An aspartate on a helix of the target, a MaoC family dehydratase from Stappia, offers a negative charge beside a patch of nonpolar side chains. The binder is a nanobody, numbered sequentially along its chain. All structures and binding effects here come from computation, and none has been measured.

Target sequence: MTDWQPVADVDFETRSESVAAFAAALAGKPAAVASEPAQRVPATFAFTVLSRPEVLRVLEGLAADRDAVLVHQAQQFEYFAPLLPDSRYRAVIDWHQVPERADRIVVRARLQDTDGAEVQRLRAEIVLFENRRDHEGAPSA

Starting nanobody: DVQLQASGGGSVQAGGSLRLSCVASQNVSRIPSIGWYRQVPGSQRERVALIFFDEIKYAGSVEGRFTISRDNAKNSIYLQMNNLKPEDSAVYYCRAFITTEYWGQGTQVTVSS

Predicted starting complex, target first:
Amino acid sequence: MTDWQPVADVDFETRSESVAAFAAALAGKPAAVASEPAQRVPATFAFTVLSRPEVLRVLEGLAADRDAVLVHQAQQFEYFAPLLPDSRYRAVIDWHQVPERADRIVVRARLQDTDGAEVQRLRAEIVLFENRRDHEGAPSA
Amino acid sequence: DVQLQASGGGSVQAGGSLRLSCVASQNVSRIPSIGWYRQVPGSQRERVALIFFDEIKYAGSVEGRFTISRDNAKNSIYLQMNNLKPEDSAVYYCRAFITTEYWGQGTQVTVSS
């Protein structure tokens, strides 16, 4: 069975300026105007939660213990309700090791509205990629 | 939070052996990264041995002489130190990483020539 380990439990906000900047970047434009008239948070905006210092500190700590860097390999989103602009959500982030792969983890973020209902779930597969360029630091076996 | 209690240090002649123990307040099988560090006064702490999930890593200076192990029933990790040298003298700390690092109080190892 999957043994999820905690990472963080944080507030996640769909602030208008952040959403607009993200949407413009997706369209290759300045943050002023999106080409699509829709008034919705972009489908992938919640992935930014994995860039939070609280989340990165844990992931980078795991990578450091393995003498590794983080490499994002794959992602998956599940949508249960739309993220609304200018709204607050609770993001619960956890992770687990891919069985028999010390170099691979899955990070999950579950976003909840103020009533506790899950609105979105994302998963990222991360490789803890060991840097093997240290010839002088390598001890004899 | 996890609390760690290290023990088993002492004085020994060069070539001798010691076994350090660290008892954790949580199930050690669920701690992603747990191991041993050491510090000589005036120096930085250095990693000695680490259990990272089911993978074990050693510092080169101790490889072949030290063995780290885990006993899930006792919520403990151990460091078996064989063929000790004077340069192994240090305070040895148990350390765990979950969301942040947690340190034990340390246990002194002194190896005389």

That aspartate is Asp65. Every substitution is in the nanobody, and each trial is compared with the reference, the best design so far.

## Trial 1

CDR3's Phe97 rests on target Val58, Gly61 and Leu62. What does p.Phe97Arg do?

The design ranks lower. Arg97 keeps the Gly61 contact and forms a salt bridge with target Asp65, while binder Thr99 gains a hydrogen bond to the target's Pro6 backbone. These gains apparently cannot replace the ring's nonpolar packing.

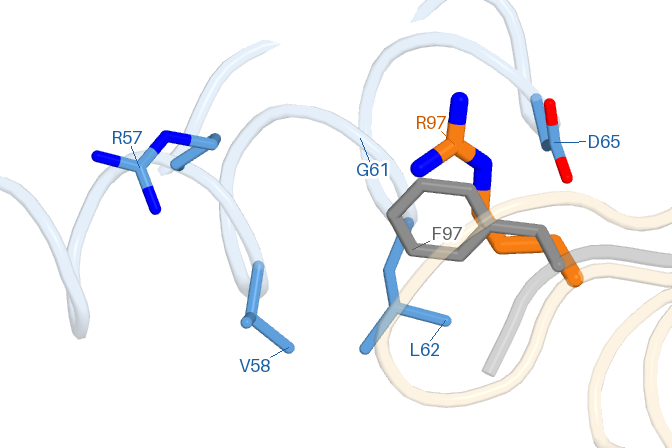
p.Phe97Arg near target Val58, Gly61, Leu62 and Asp65, with the old side chain gray, the new one orange and target residues blue. Dashes in these pictures mark polar contacts in a single prediction; the description keeps to bonds found in a majority of the models.

## Trial 2

Binder Ile31 has no steady contact, Phe53 lies against target Trp95 and Gln97, and Thr99 against target Pro6, Val7 and Val58. How do p.Ile31Leu, p.Phe53Leu and p.Thr99Ala fare together?

Predicted affinity decreases sharply, and no reliable binding arrangement emerges. Reduced packing may contribute, but the three effects cannot be separated.

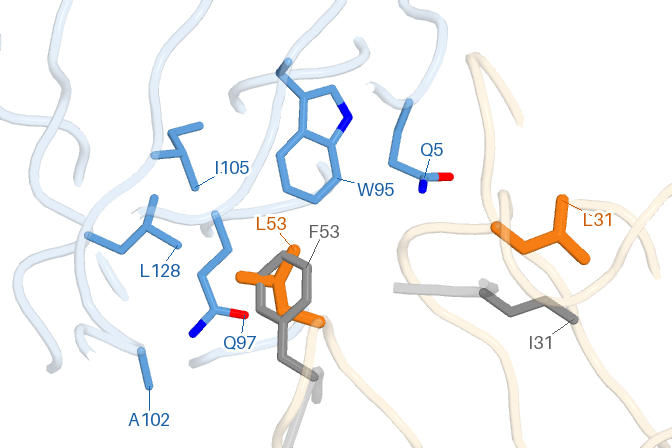
p.Phe53Leu and p.Ile31Leu near target Gln5, Trp95 and Gln97.

## Trial 3

Arg95 in CDR3 forms a salt bridge with target Asp65. Can p.Arg95His serve instead?

The variant ranks far lower and cannot be placed with confidence. Histidine is shorter and mostly neutral, so it probably fails to sustain the charge pair.

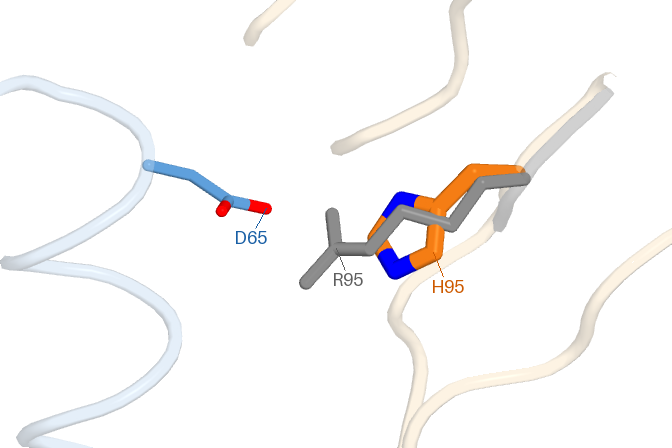
p.Arg95His overlaid on the reference pose, with target Asp65.

## Trial 4

CDR2's Phe52 sits against target Leu62, Asp65, Arg66 and Leu128. What follows from p.Phe52Asp, with p.Arg95Asn at the Asp65 salt bridge and p.Thr99Gln beside target Pro6, Val7 and Val58?

Predicted affinity decreases steeply, leaving the pose uncertain. An acid among leucines and the loss of Asp65's charged partner are both plausible causes.

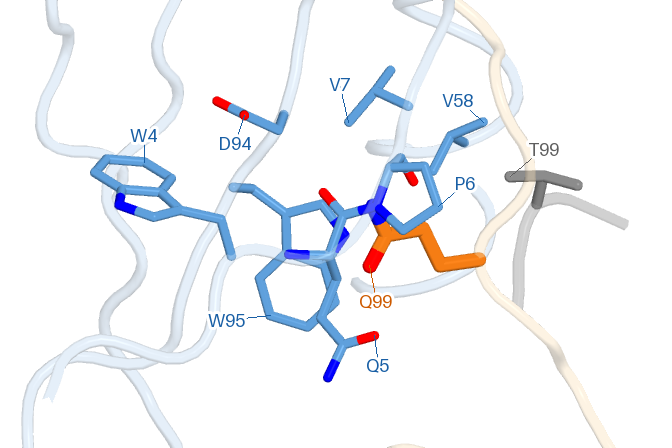
p.Thr99Gln overlaid on the reference pose, near target Pro6, Val7 and Val58.

## Trial 5

What happens when p.Phe52Tyr adds only a hydroxyl to the ring touching target Leu62 and Leu128?

It ranks lower, without a dependable pose. The site may lack room or a hydrogen-bonding partner for the hydroxyl.

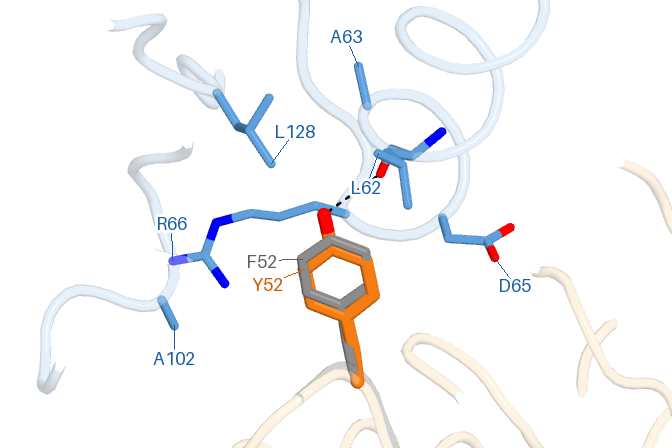
p.Phe52Tyr near target Leu62, Asp65, Arg66 and Leu128.

## Trial 6

Phe52 also touches target Asp65 and Arg66. How does the positive charge of p.Phe52Lys suit these neighbors?

A large decrease in predicted affinity follows, and the docking is unresolved. Lysine likely covers the target's leucines poorly, and Arg66 could offset any attraction to Asp65.

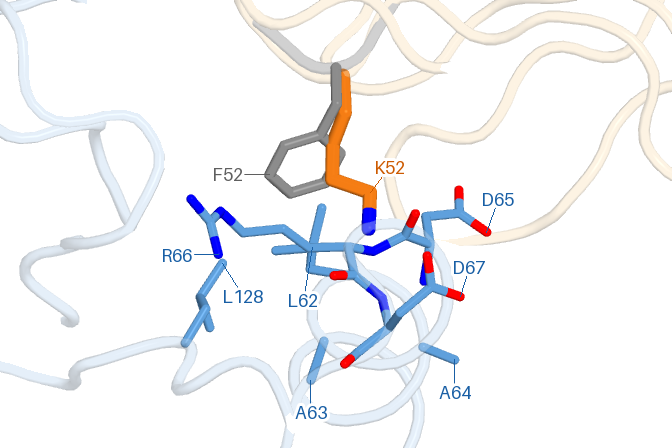
p.Phe52Lys overlaid on the reference pose, near target Leu62, Asp65, Arg66 and Leu128.

## Trial 7

Arg30 in CDR1 makes a salt bridge with target Asp3 and a backbone hydrogen bond to target Gln5. What is the effect of p.Arg30Ala?

The design ranks much lower and has no trustworthy pose. Alanine offers no polar side chain to this end of the target, which may matter in this reference.

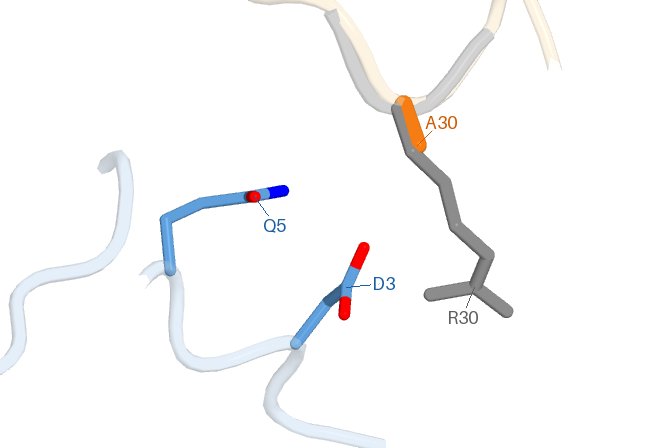
p.Arg30Ala overlaid on the reference pose, with target Asp3 and Gln5.

## Trial 8

CDR1's Pro32 touches target Leu62 and Trp95, Phe52 meets target Leu62 and Leu128, and Phe53 meets target Trp95 and Gln97. What comes of p.Pro32Leu, p.Phe52Met and p.Phe53Met?

Predicted affinity decreases greatly, with no convincing placement. All three positions stay nonpolar, which suggests that shape or rigidity matters somewhere among them.

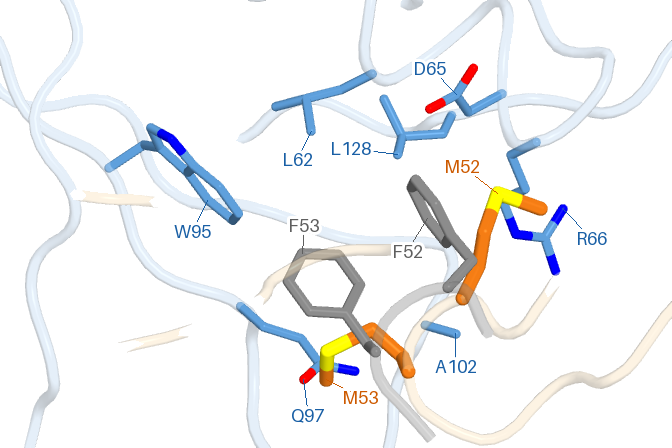
p.Phe52Met and p.Phe53Met overlaid on the reference pose, near target Leu62, Trp95 and Leu128.

## Trial 9

Binder Ser33 hydrogen-bonds to target Asp65, while Pro32 and Phe53 both touch target Trp95. How does the combination of p.Pro32Ile, p.Ser33Asn and p.Phe53His rank?

Far lower, and its contacts cannot be read reliably. Removing proline may loosen CDR1, or asparagine may crowd Asp65, but neither is tested alone.

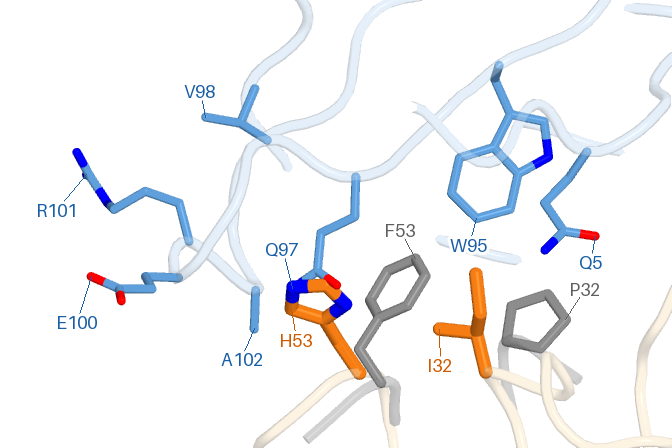
p.Phe53His and p.Pro32Ile overlaid on the reference pose, near target Gln5, Trp95 and Gln97.

## Trial 10

CDR2's Glu55 pairs with target Arg66 and touches target Ala102. What does shortening it with p.Glu55Asp do?

Predicted affinity increases, and this design becomes the reference. Asp55 keeps both contacts. Binder Pro32 now reaches target Gln5 and binder Ile98 reaches target Pro6, while Phe52 loses touch with Asp65. The shorter acid may hold the same salt bridge with less flexibility, letting the loops settle differently.

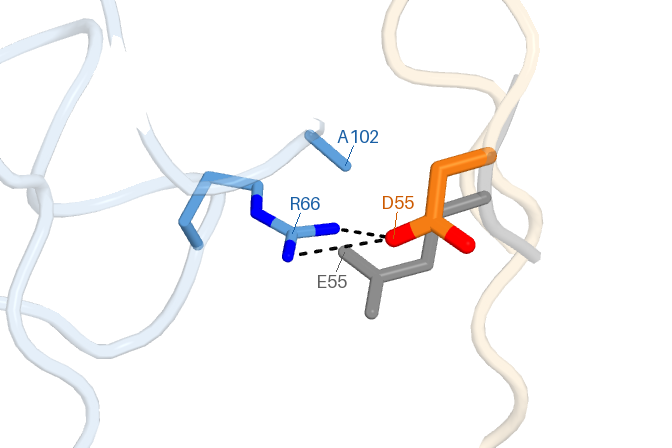
p.Glu55Asp with target Arg66 and Ala102.

## Trial 11

With Asp55 in place, Phe97 rests on target Gly61 and Leu62. How does p.Phe97Arg fare in this setting?

It ranks far lower, with no credible pose. Both tests of this substitution suggest that this face of the helix prefers a nonpolar ring to a charge.

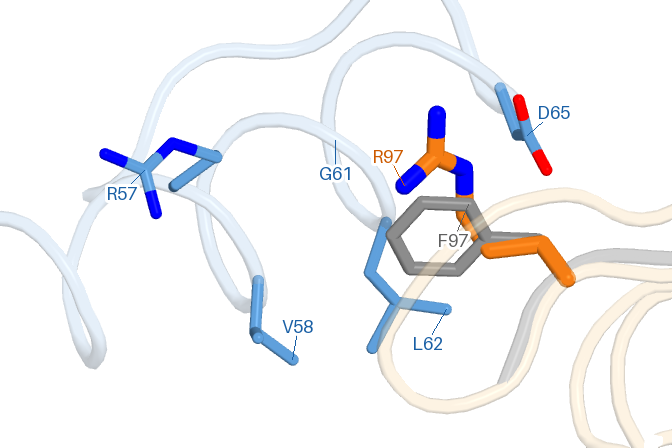
p.Phe97Arg near target Val58, Gly61, Leu62 and Asp65.

## Trial 12

Phe53 now touches target Gln5, Trp95 and Gln97, Asp55 pairs with target Arg66, and Thr99 meets target Pro6, Val7 and Val58. What results from p.Phe53Leu, p.Asp55Glu and p.Thr99Leu?

Predicted affinity decreases markedly, and the binding geometry is unclear. Restoring glutamate undoes the earlier gain, and either leucine may add a poor fit.

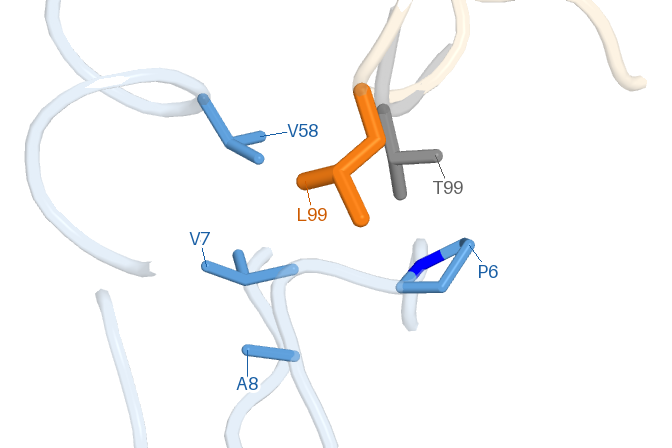
p.Thr99Leu overlaid on the reference pose, near target Pro6, Val7 and Val58.

## Trial 13

Binder Thr100 has no steady contact. What if p.Thr100Gly joins p.Asp55Glu, at the salt bridge to target Arg66, and p.Thr99Val, against target Pro6, Val7 and Val58?

The variant ranks much lower and finds no secure placement. Valine preserves threonine's shape but lacks its hydroxyl, and glycine could loosen CDR3. Neither effect can be separated from the return to glutamate.

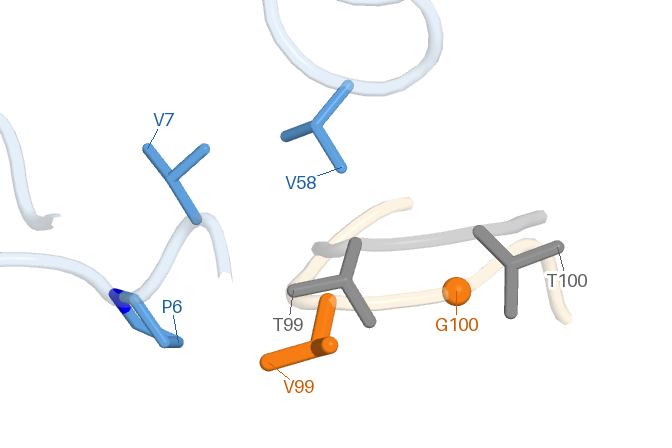
p.Thr99Val and p.Thr100Gly overlaid on the reference pose, near target Pro6, Val7 and Val58.

## Trial 14

Phe52 contacts target Leu62, Arg66 and Leu128, Asp55 pairs with Arg66, and CDR3's Ile98 touches target Pro6. Where do p.Phe52His, p.Asp55Glu and p.Ile98Val lead?

To a large decrease in predicted affinity and an undetermined pose. A polar ring among leucines is a reasonable suspect, given the other results at position 52, though it does not act alone here.

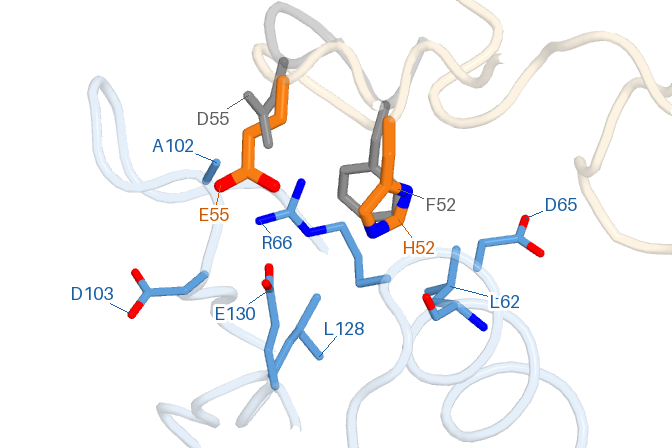
p.Phe52His and p.Asp55Glu overlaid on the reference pose, near target Leu62, Arg66 and Leu128.

## Trial 15

In this reference, Arg30 only grazes target Gln5, Phe53 lies against target Gln5, Trp95 and Gln97, and Ile98 touches target Pro6. How do p.Arg30Asn, p.Phe53Thr and p.Ile98Thr perform?

The design ranks higher and becomes the reference. Thr53 packs against target Met1, Trp95 and Gln97 and hydrogen-bonds to Gln97. Asn30 brushes target Met1 and Gln5, Thr98 brushes target Val58, and Phe52 regains its Asp65 contact. The new hydrogen bond may help, and Arg30 had little contact left to lose, but no single substitution can take the credit.

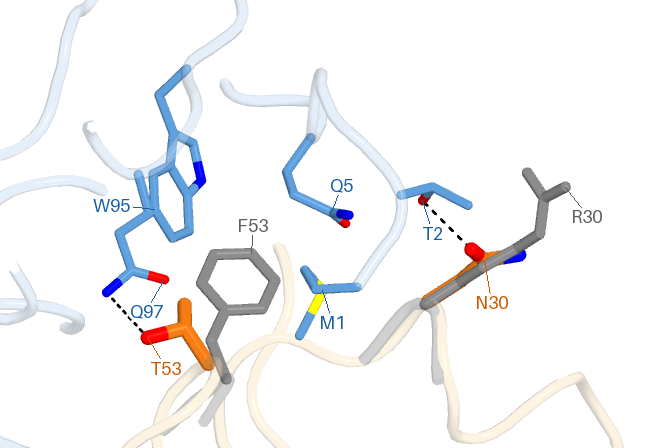
p.Phe53Thr and p.Arg30Asn near target Met1, Gln5, Trp95 and Gln97.

## What the target wants

The best design carries p.Arg30Asn, p.Phe53Thr, p.Glu55Asp and p.Ile98Thr. It ranks far higher than the start, and its interface is predicted with confidence.

Final nanobody: DVQLQASGGGSVQAGGSLRLSCVASQNVSNIPSIGWYRQVPGSQRERVALIFTDDIKYAGSVEGRFTISRDNAKNSIYLQMNNLKPEDSAVYYCRAFTTTEYWGQGTQVTVSS

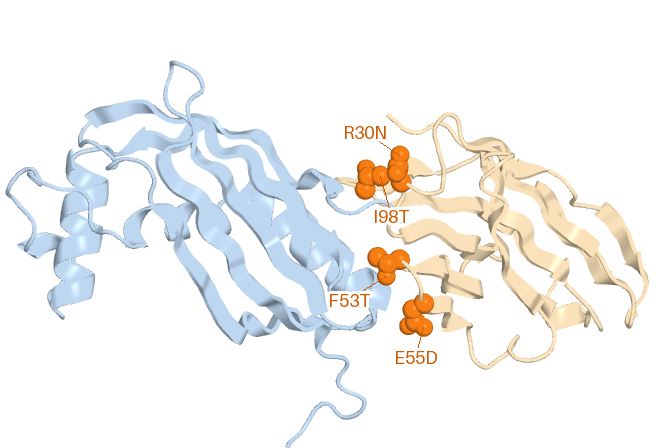
The final complex, with the target pale blue, the binder pale orange and side chains that differ from the start as orange spheres.

The predictions favor surrounding target Asp65 with a salt bridge from Arg95 and hydrogen bonds from Ser33 and framework Arg47. Beside it, they favor phenylalanine at binder position 52, against target Leu62 and Leu128, and at 97, against target Val58, Gly61 and Leu62. Target Arg66 prefers aspartate to glutamate at binder position 55. Untested salt bridges also link binder Arg47 and Lys57 to target Asp67 and Glu130, respectively.

Along the target's strands, the favored design has Pro32 against Trp95, a small hydrogen-bonding threonine at 53 facing Gln97, and Thr99 against Pro6 and Val7, although these positions change only in combinations. The predictions argue against charge or added polarity at binder position 52, arginine at 97, histidine at 95 and, at least in the starting design, alanine at 30.